The target is an SRPBCC family protein from Actinomycetes, possibly represented here by a single domain. Its site is mostly β-strand with a few adjoining loops, and mixes charged side chains with valines and aromatic residues. The binder is an antibody Fv, numbered sequentially along each chain. All structures and mutation effects described here are computed predictions, not measurements.

Target sequence: MSEILVEETVDRPIGAVWAVVSDVTGHRLPLTHVTTDPGEPGVGWRFAGVTALGPLRFTDSMVVTRWTPPSPERPDYAEYAVVKTGRLLSGWAEVTLESVAAARTTVRWREEIVVHPYALGRLAAPLTDRAVRAMFRRAVAEMLSRA

Starting design: VH: EVQLQESGPSLVKPSQTLSLTCSVTGDSVTSEGWSWIRKFPGNKLEYMGYIRLSGRTYYHPSLKSRISITRDTSKNQYYLQLNSVTTEDTATYYCASRGLSVWGAGTTVTVSS VL: DIVLTQSPATLSVTPGDSVSLSCRASQSVDFDLHWYQQKSHESPRLLIKYALALLSGIPSRFSGSGSGTDFTLSINSVETEDFGMYFCQQSESQSYTFGGGTKLEIK

Predicted starting complex, target first:
């Protein structure tokens, strides 16, 4: 599946937007539960989304590879990145925040998912790229509305 | 699909300013961060700097006194200026997305008398 | 600047061989290490992000491993289209740096 990009600009300060987007438990998809390592997120911190479709369970395991909250040294920028570490899915996600004006933040959420060949046989009627992008945009928009 | 294309002179004399243009299609120049990279003879790659969504720039410290990266929203382009060039600035110059996932075709610039 | 040292400088192999390319960083870059392929007369092509993540459209014979200072790009059963230059690049700091490259060539 090709890269999915969601770009939204919100009239909120970068710190408020960071608090929402960096909480991995707050951007769940339907039928999905998030498990995490103990403690605070940072490089090496692991988490997983577990999706249940009737008797089937899919685990989407991830490790944080970059974690840069807004800071006094770079108050106008924040980002984090993860890679997928599970057996069925590989890929990556990047979330970047940039202040474009006082109390106005642009969020870019990039994700690419590479499905292992054995998982393809379980998707006999695969979703179109357009449908997947629409669901992802809606999920990100709902998350950002809480900022 | 984002596509990048470099343009500019292939020959520049020492002490002059090298000016290159990157034309962006498939995305707005203001909706992404954009980079310049160069490859010297002998296959050495050097990251030169970027311009962010906000228009703020980062320049590699070794180039900081000579480099400028700018953009023009109306033309959907961004630019490299490198002042006071020497023969050591002979290289192939690439524009790329800030994450270096999309690259232009590259343009070779020779600095000689 | 963070120095990335790639070894070997040249690998000569026959199609079907499996190979590993090394990249070592002068200090820890955590997972902020990326791999590129550049064939003759082409621009670089990103293969692997964050040491581990294979990009969409890259053949599954490519894989990446490592963290911190020691990184490996592996190609299982090299194909004729794989010959060319391979570079590692770190993004731990804004002063991105590249390795010197490994040339993969036909024996």
């Amino acid at each position: 599946m090709s890269e999915i990009l969601v770009e939204e600009t919100v009239d909120r300060p970068i710190g408020a937007v960071w608090a929402v987007v960096s909480d991995v438990t707050g951007h769940r998809l339907p039928l999905t539960h998030v498990t995490t390592d103990p403690g605070e997120p940072g490089v090496g911190w692991r988490f997983a989304g577990v999706t249940a479709l009737g008797p089937l369970r899919f685990t989407d395991s991830m490790v944080v590879t970059r974690w840069t909250p807004p800071s006094p040294e770079r108050p106008d920028y924040a980002e984090y990145a993860v890679v997928k570490t599970g057996r069925l899915l590989s890929g990556w996600a990047e979330v970047t925040l940039e202040s474009v004006a006082a109390a106005r933040t642009t969020v870019r959420w990039r994700e690419e998912i590479v499905v292992h060949p054995y998982a393809l046989g379980r998707l006999a009627a695969p979703l179109t790229d357009r449908a997947v992008r629409a669901m992802f945009r809606r999920a990100v928009a709902e998350m950002l509305s809480r900022a | 699909e984002v596509q990048l294309q470099e343009s500019g002179p292939s020959l520049v004399k020492p002490s002059q300013t090298l000016s290159l243009t990157c034309s962006v299609t498939g995305d707005s120049v203001t909706s992404e961060g954009w980079s310049w990279i160069r490859k010297f003879p002998g296959n050495k790659l050097e990251y030169m700097g970027y311009i962010r969504l906000s228009g703020r720039t980062y320049y590699h410290p070794s180039l900081k006194s000579r480099i400028s990266i700018t953009r023009d929203t109306s033309k959907n382009q961004y630019y490299l200026q490198l002042n006071s060039v020497t023969t050591e600035d002979t290289a192939t110059y690439y524009c790329a997305s800030r994450g270096l996932s999309v690259w232009g075709a590259g343009t070779t610039v020779t600095v000689s008398s | 600047d963070i120095v990335l040292t790639q070894s070997p400088a040249t690998l000569s192999v026959t199609p079907g061989d499996s190979v590993s390319l090394s990249c070592r960083a002068s200090q820890s870059v955590d997972f902020d290490l990326h791999w590129y392929q550049q064939k003759s007369h082409e621009s670089p092509r990103l293969l692997i992000k964050y040491a581990l993540a294979l990009l969409s459209g890259i053949p599954s014979r490519f894989s990446g491993s490592g963290s911190g200072t020691d990184f490996t790009l592996s190609i299982n059963s090299v194909e004729t289209e794989d010959f060319g230059m391979y570079f590692c690049q770190q993004s731990e700091s804004q002063s991105y740096t590249f390795g010197g490259g490994t040339k993969l060539e036909i024996k």

## Variant 1: light-chain D30Q/Q94E

Light-chain D30 rests against target V43, and light-chain Q94 grazes target R74. Incorporating D30Q/Q94E is predicted to boost affinity, and this variant becomes the running best.

Q30 keeps the valine contact and the new glutamate forms a salt bridge with R74, although heavy-chain L53 loses its packing on target R108. The added charge pair is a plausible cause, but so is removing a charge beside a nonpolar valine.

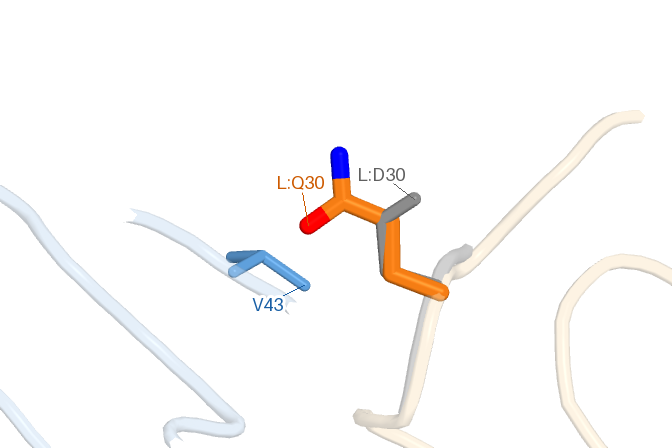
Light-chain D30Q beside target V43, with the old side chain gray, the new one orange and target residues blue. These views use one predicted model apiece and draw its polar contacts as dashes; some don't hold up in repeat predictions, and the text doesn't count them.

## Variant 2: heavy-chain S54V/light-chain F31I

Heavy-chain S54 hydrogen-bonds to target E98, while light-chain F31 packs against target V43 and T65. Following S54V/F31I, the target is expected to be bound far worse than by the running best.

No reliable complex emerges. Branched valine may suit the glutamate's surroundings poorly, or isoleucine may fail to replace a flat ring; the pairing leaves this open.

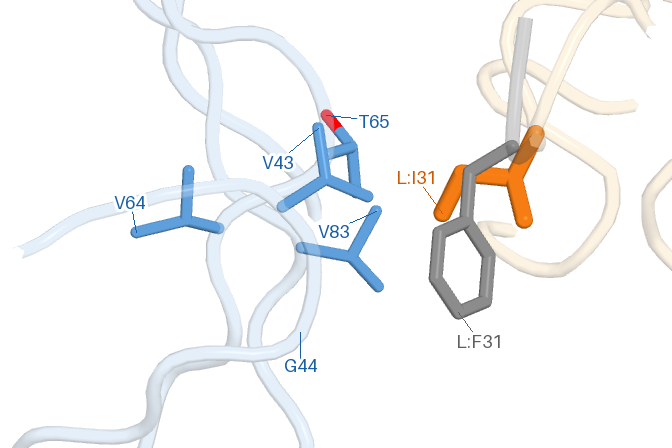
Light-chain F31I with target V43, V64, T65 and V83.

## Variant 3: light-chain E92Q

Light-chain E92 makes only glancing contact with target R66. It seems from the prediction that E92Q, when placed in the running best, is inconsequential for binding, and it is not kept.

Glutamine remains just as peripheral, so the charge apparently contributes little here.

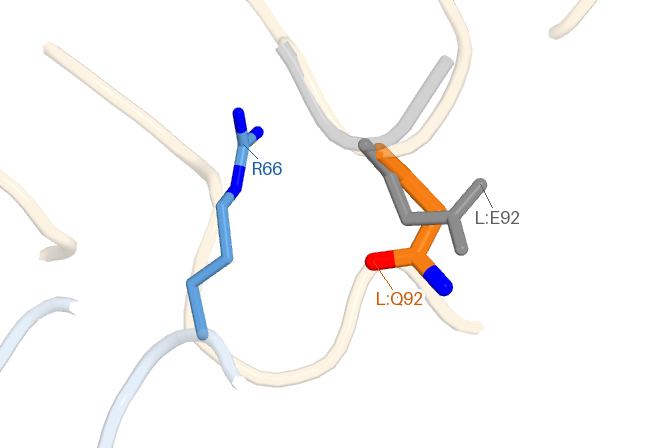
Light-chain E92Q near target R66.

## Variant 4: heavy-chain S31N/light-chain Y50I

Heavy-chain S31 makes a backbone hydrogen bond with target R108. Light-chain Y50 lies across target T65, A81, V83 and E94, and hydrogen-bonds to that glutamate. Against the running best, the S31N/Y50I variant loses heavily on predicted affinity.

Its placement on the target is uncertain. Isoleucine has neither tyrosine's broad ring nor its hydroxyl, which suggests a cause, though S31N may contribute.

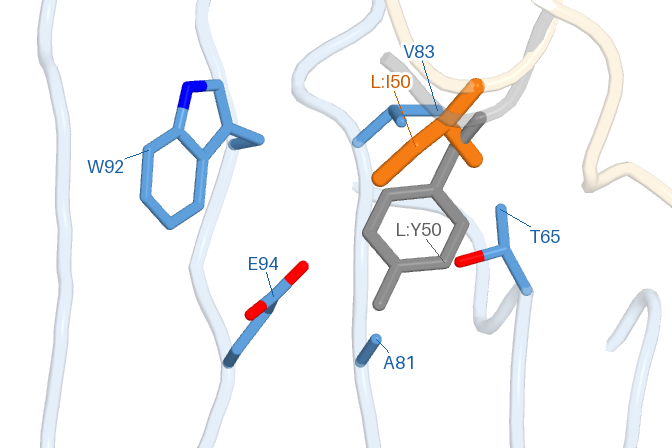
Light-chain Y50I with target T65, A81, V83, W92 and E94.

## Variant 5: heavy-chain S31P/R52K

Heavy-chain S31 contacts target R108 as before, and heavy-chain R52 forms salt bridges with target D76 and E98 while lying near the like-charged R74. Computed affinity following S31P/R52K turns out far lower.

The model finds no convincing pose. Proline could distort the loop, and lysine, although still positive, may not span the acids as arginine's broad guanidinium group does.

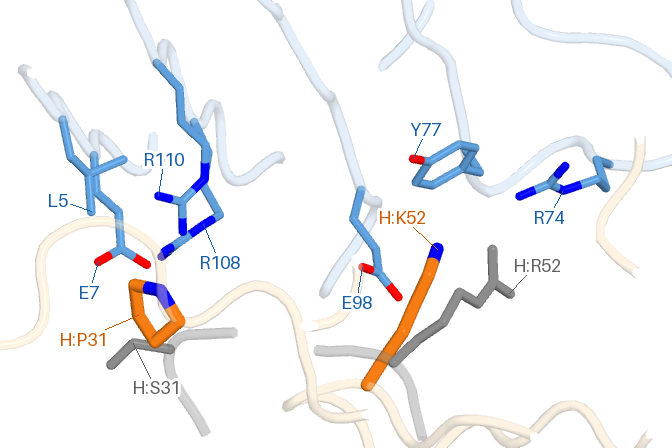
Heavy-chain S31P/R52K laid onto the earlier design's pose, with target R74, Y77, E98, R108 and R110.

## Variant 6: heavy-chain R56Y/light-chain Y50N

Heavy-chain R56 forms a salt bridge with target D76, and light-chain Y50 covers the patch around target A81. Due to R56Y/Y50N, the modelled interaction is severely undermined.

No dependable arrangement remains to inspect. One mutation removes a complementary charge and the other a large packing surface, so either could be responsible.

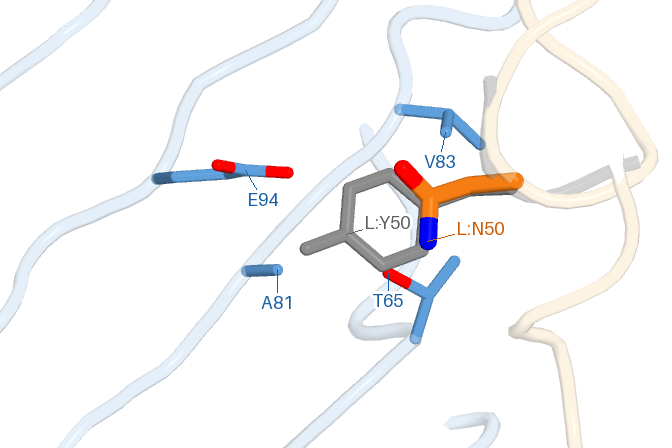
Light-chain Y50N with target T65, A81, V83 and E94.

## Variant 7: heavy-chain E32Q

Heavy-chain E32 forms salt bridges with target R108 and R110. Incorporating E32Q is predicted to reduce affinity, so the glutamate stays.

Glutamine merely rests against R108. Because this lone mutation removes charge while nearly preserving shape, it is good evidence that these arginines favor an acidic partner.

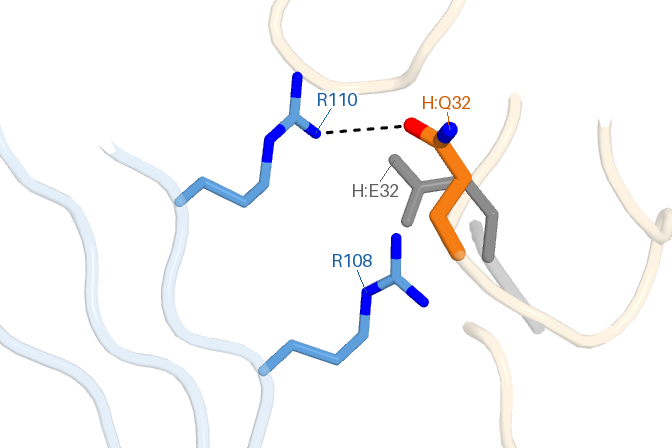
Heavy-chain E32Q with target R108 and R110.

## Variant 8: heavy-chain L53I/light-chain D32S

Heavy-chain L53 packs against target E98 and T106, and light-chain D32 forms a salt bridge with target R66. Following L53I/D32S, the target is expected to be bound better than by the running best, which this variant replaces.

I53 makes a backbone hydrogen bond with E98 and leans on target R108. S32 hydrogen-bonds to R66, which also gains packing from light-chain Y50 and a salt bridge from light-chain E92. This rearrangement may compensate for the lost aspartate, but neither mutation can be credited alone.

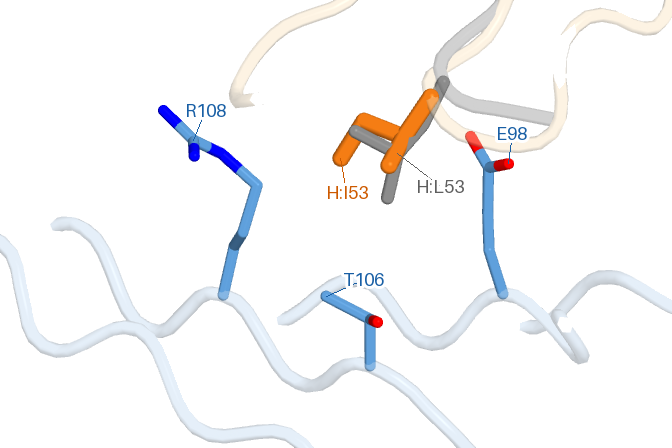
Heavy-chain L53I with target E98, T106 and R108.

## Variant 9: heavy-chain Y50I/light-chain F31A

Heavy-chain Y50 only brushes target R74, whereas light-chain F31 lies against target V43 and T65. It seems that Y50I/F31A, when placed in the running best, is unfavorable to predicted binding.

I50 has no consistent target contact, and A31 reaches only T65. Elsewhere, heavy-chain R52 loses its salt bridge with target D76, and packing on target Y77 and V83 diminishes. New contacts, including a salt bridge from heavy-chain R98 to target E94, apparently do not compensate. Removing either ring could have unsettled the interface.

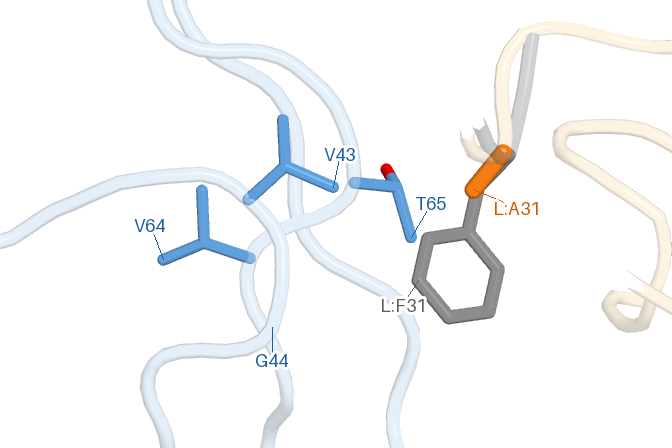
Light-chain F31A with target V43, G44, V64 and T65.

## Variant 10: heavy-chain S54G

In the running best, heavy-chain S54 contacts target E98 through a backbone hydrogen bond. The S54G variant roughly ties on predicted affinity and is not adopted.

Glycine preserves that bond, although heavy-chain I53 loses its own to E98 and heavy-chain R98 stops packing on target Y77. The serine side chain thus appears dispensable. If S54V harmed the earlier variant, added bulk is a likelier reason than the missing hydroxyl.

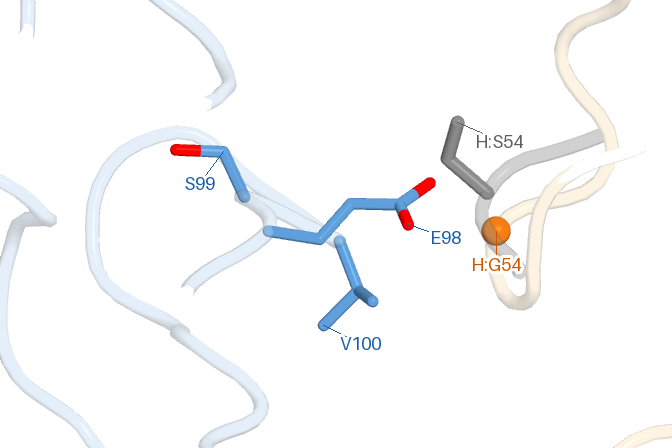
Heavy-chain S54G with target E98, S99 and V100.

## Variant 11: heavy-chain S31Y/light-chain Y50N

Heavy-chain S31 retains its backbone bond to target R108, and light-chain Y50 now touches target R66 as well as its earlier partners. Modelled affinity following S31Y/Y50N turns out far lower.

The complex cannot be placed with confidence. Asparagine is probably too small to cover the patch, though a bulky tyrosine at heavy-chain position 31 may also interfere.

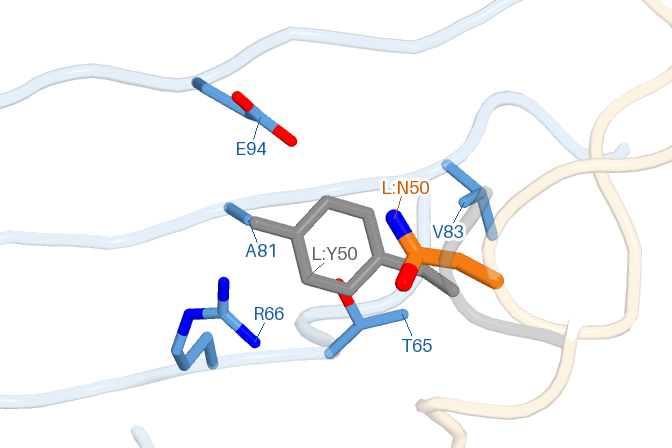
Light-chain Y50N with target T65, R66, A81, V83 and E94.

## Variant 12: light-chain S91R

Light-chain S91 makes a backbone hydrogen bond with target R66. Due to S91R, the predicted interaction is reinforced, and the mutation enters the running best.

Arginine keeps the same backbone bond and gains no clear side-chain partner, so the contacts do not explain the improvement.

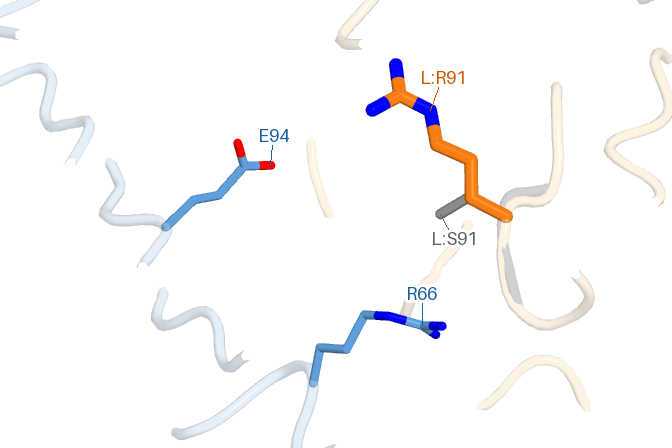
Light-chain S91R with target R66 and E94.

## Variant 13: light-chain F31Y

Light-chain F31 still sits against target V43 and T65. Incorporating F31Y is not expected to alter affinity appreciably, and phenylalanine is retained.

Tyrosine packs against the same residues, suggesting that the shared ring supplies the contact and the hydroxyl adds little.

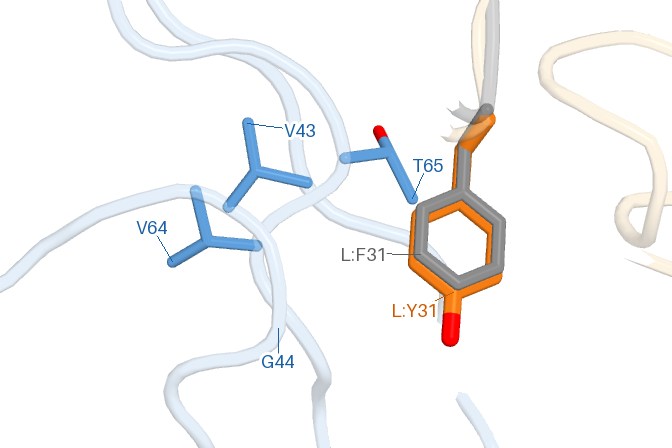
Light-chain F31Y with target V43, G44, V64 and T65.

## Variant 14: light-chain E92Q

Light-chain E92 now forms a salt bridge with target R66. Following E92Q, the target is predicted to be bound about as well as by the running best, which stays unchanged.

Glutamine makes only marginal contact with R66. The lost bridge seems to be worth little, perhaps because other light-chain residues already engage this arginine.

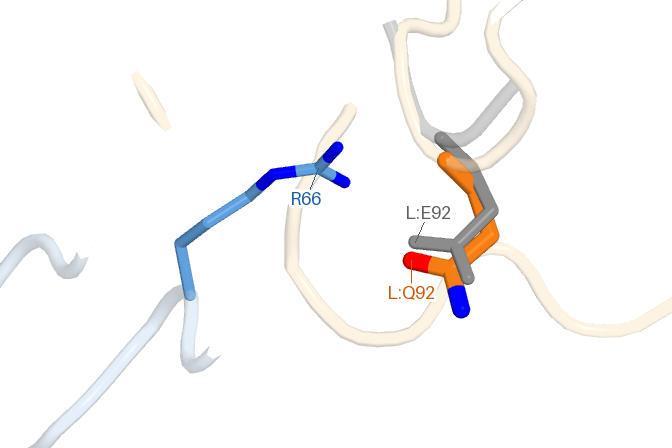
Light-chain E92Q beside target R66.

## Variant 15: light-chain S32Y/Y50L

Light-chain S32 hydrogen-bonds to target R66, while light-chain Y50 packs on target T65, R66, A81 and E94 and hydrogen-bonds to the last. It seems that S32Y/Y50L, when placed in the running best, is strongly unfavorable to predicted binding.

No credible pose results. Tyrosine at position 32 may crowd R66, and leucine offers neither the flat face nor the hydroxyl of Y50.

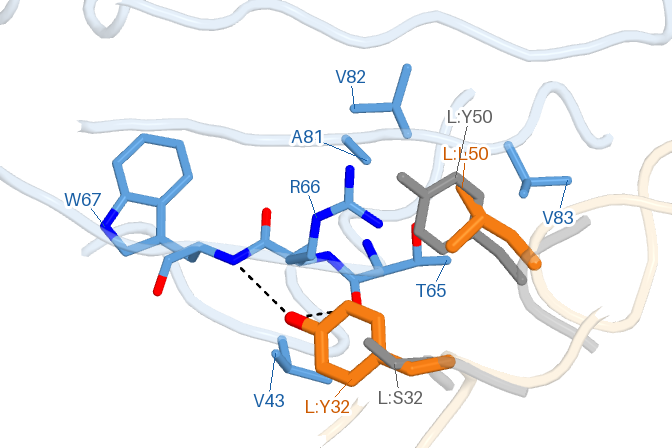
Light-chain S32Y/Y50L with target V43, T65, R66, A81 and V83.

## The final design and the target's preferences

The best design overall is variant 12, carrying heavy-chain L53I and light-chain D30Q/D32S/S91R/Q94E. Its interface is confidently modelled, and its predicted binding is far better than that of the starting design.

Final design: VH: EVQLQESGPSLVKPSQTLSLTCSVTGDSVTSEGWSWIRKFPGNKLEYMGYIRISGRTYYHPSLKSRISITRDTSKNQYYLQLNSVTTEDTATYYCASRGLSVWGAGTTVTVSS VL: DIVLTQSPATLSVTPGDSVSLSCRASQSVQFSLHWYQQKSHESPRLLIKYALALLSGIPSRFSGSGSGTDFTLSINSVETEDFGMYFCQQRESESYTFGGGTKLEIK

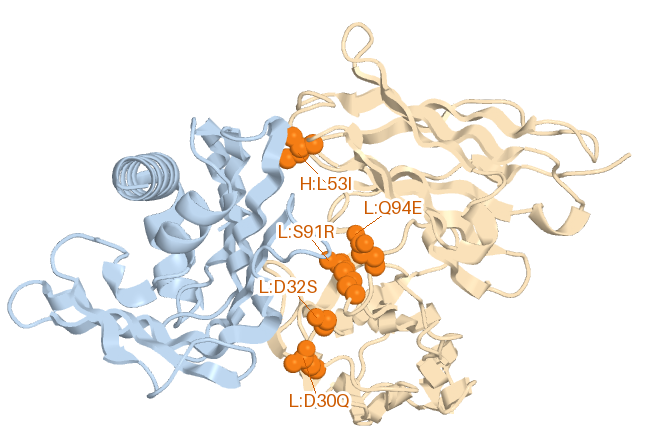
The final complex, with the target pale blue, the binder pale orange and side chains that differ from the start as orange spheres.

The predictions favor charge complementarity at specific positions, most clearly an acid at heavy-chain 32 facing target R108 and R110. They also support keeping heavy-chain R52 and R56 near target D76, and light-chain E94 against target R74, although these were changed only in combination. Around target R66, arginine is favored at light-chain 91 and serine suffices at 32, while charge at 92 is optional.

Aromatic rings appear to carry much of the packing. Phenylalanine or tyrosine at light-chain 31 suits target V43 and T65, and light-chain Y50 combines broad coverage with a hydrogen bond to target E94. Every variant replacing that tyrosine, or heavy-chain S31, fares far worse in the model, though always alongside another mutation. Heavy-chain 54 accepts serine or glycine beside target E98. The predictions therefore favor keeping heavy-chain 31 and 54 small, and avoiding both the neutralization of heavy-chain E32 and the exchange of these rings for smaller side chains.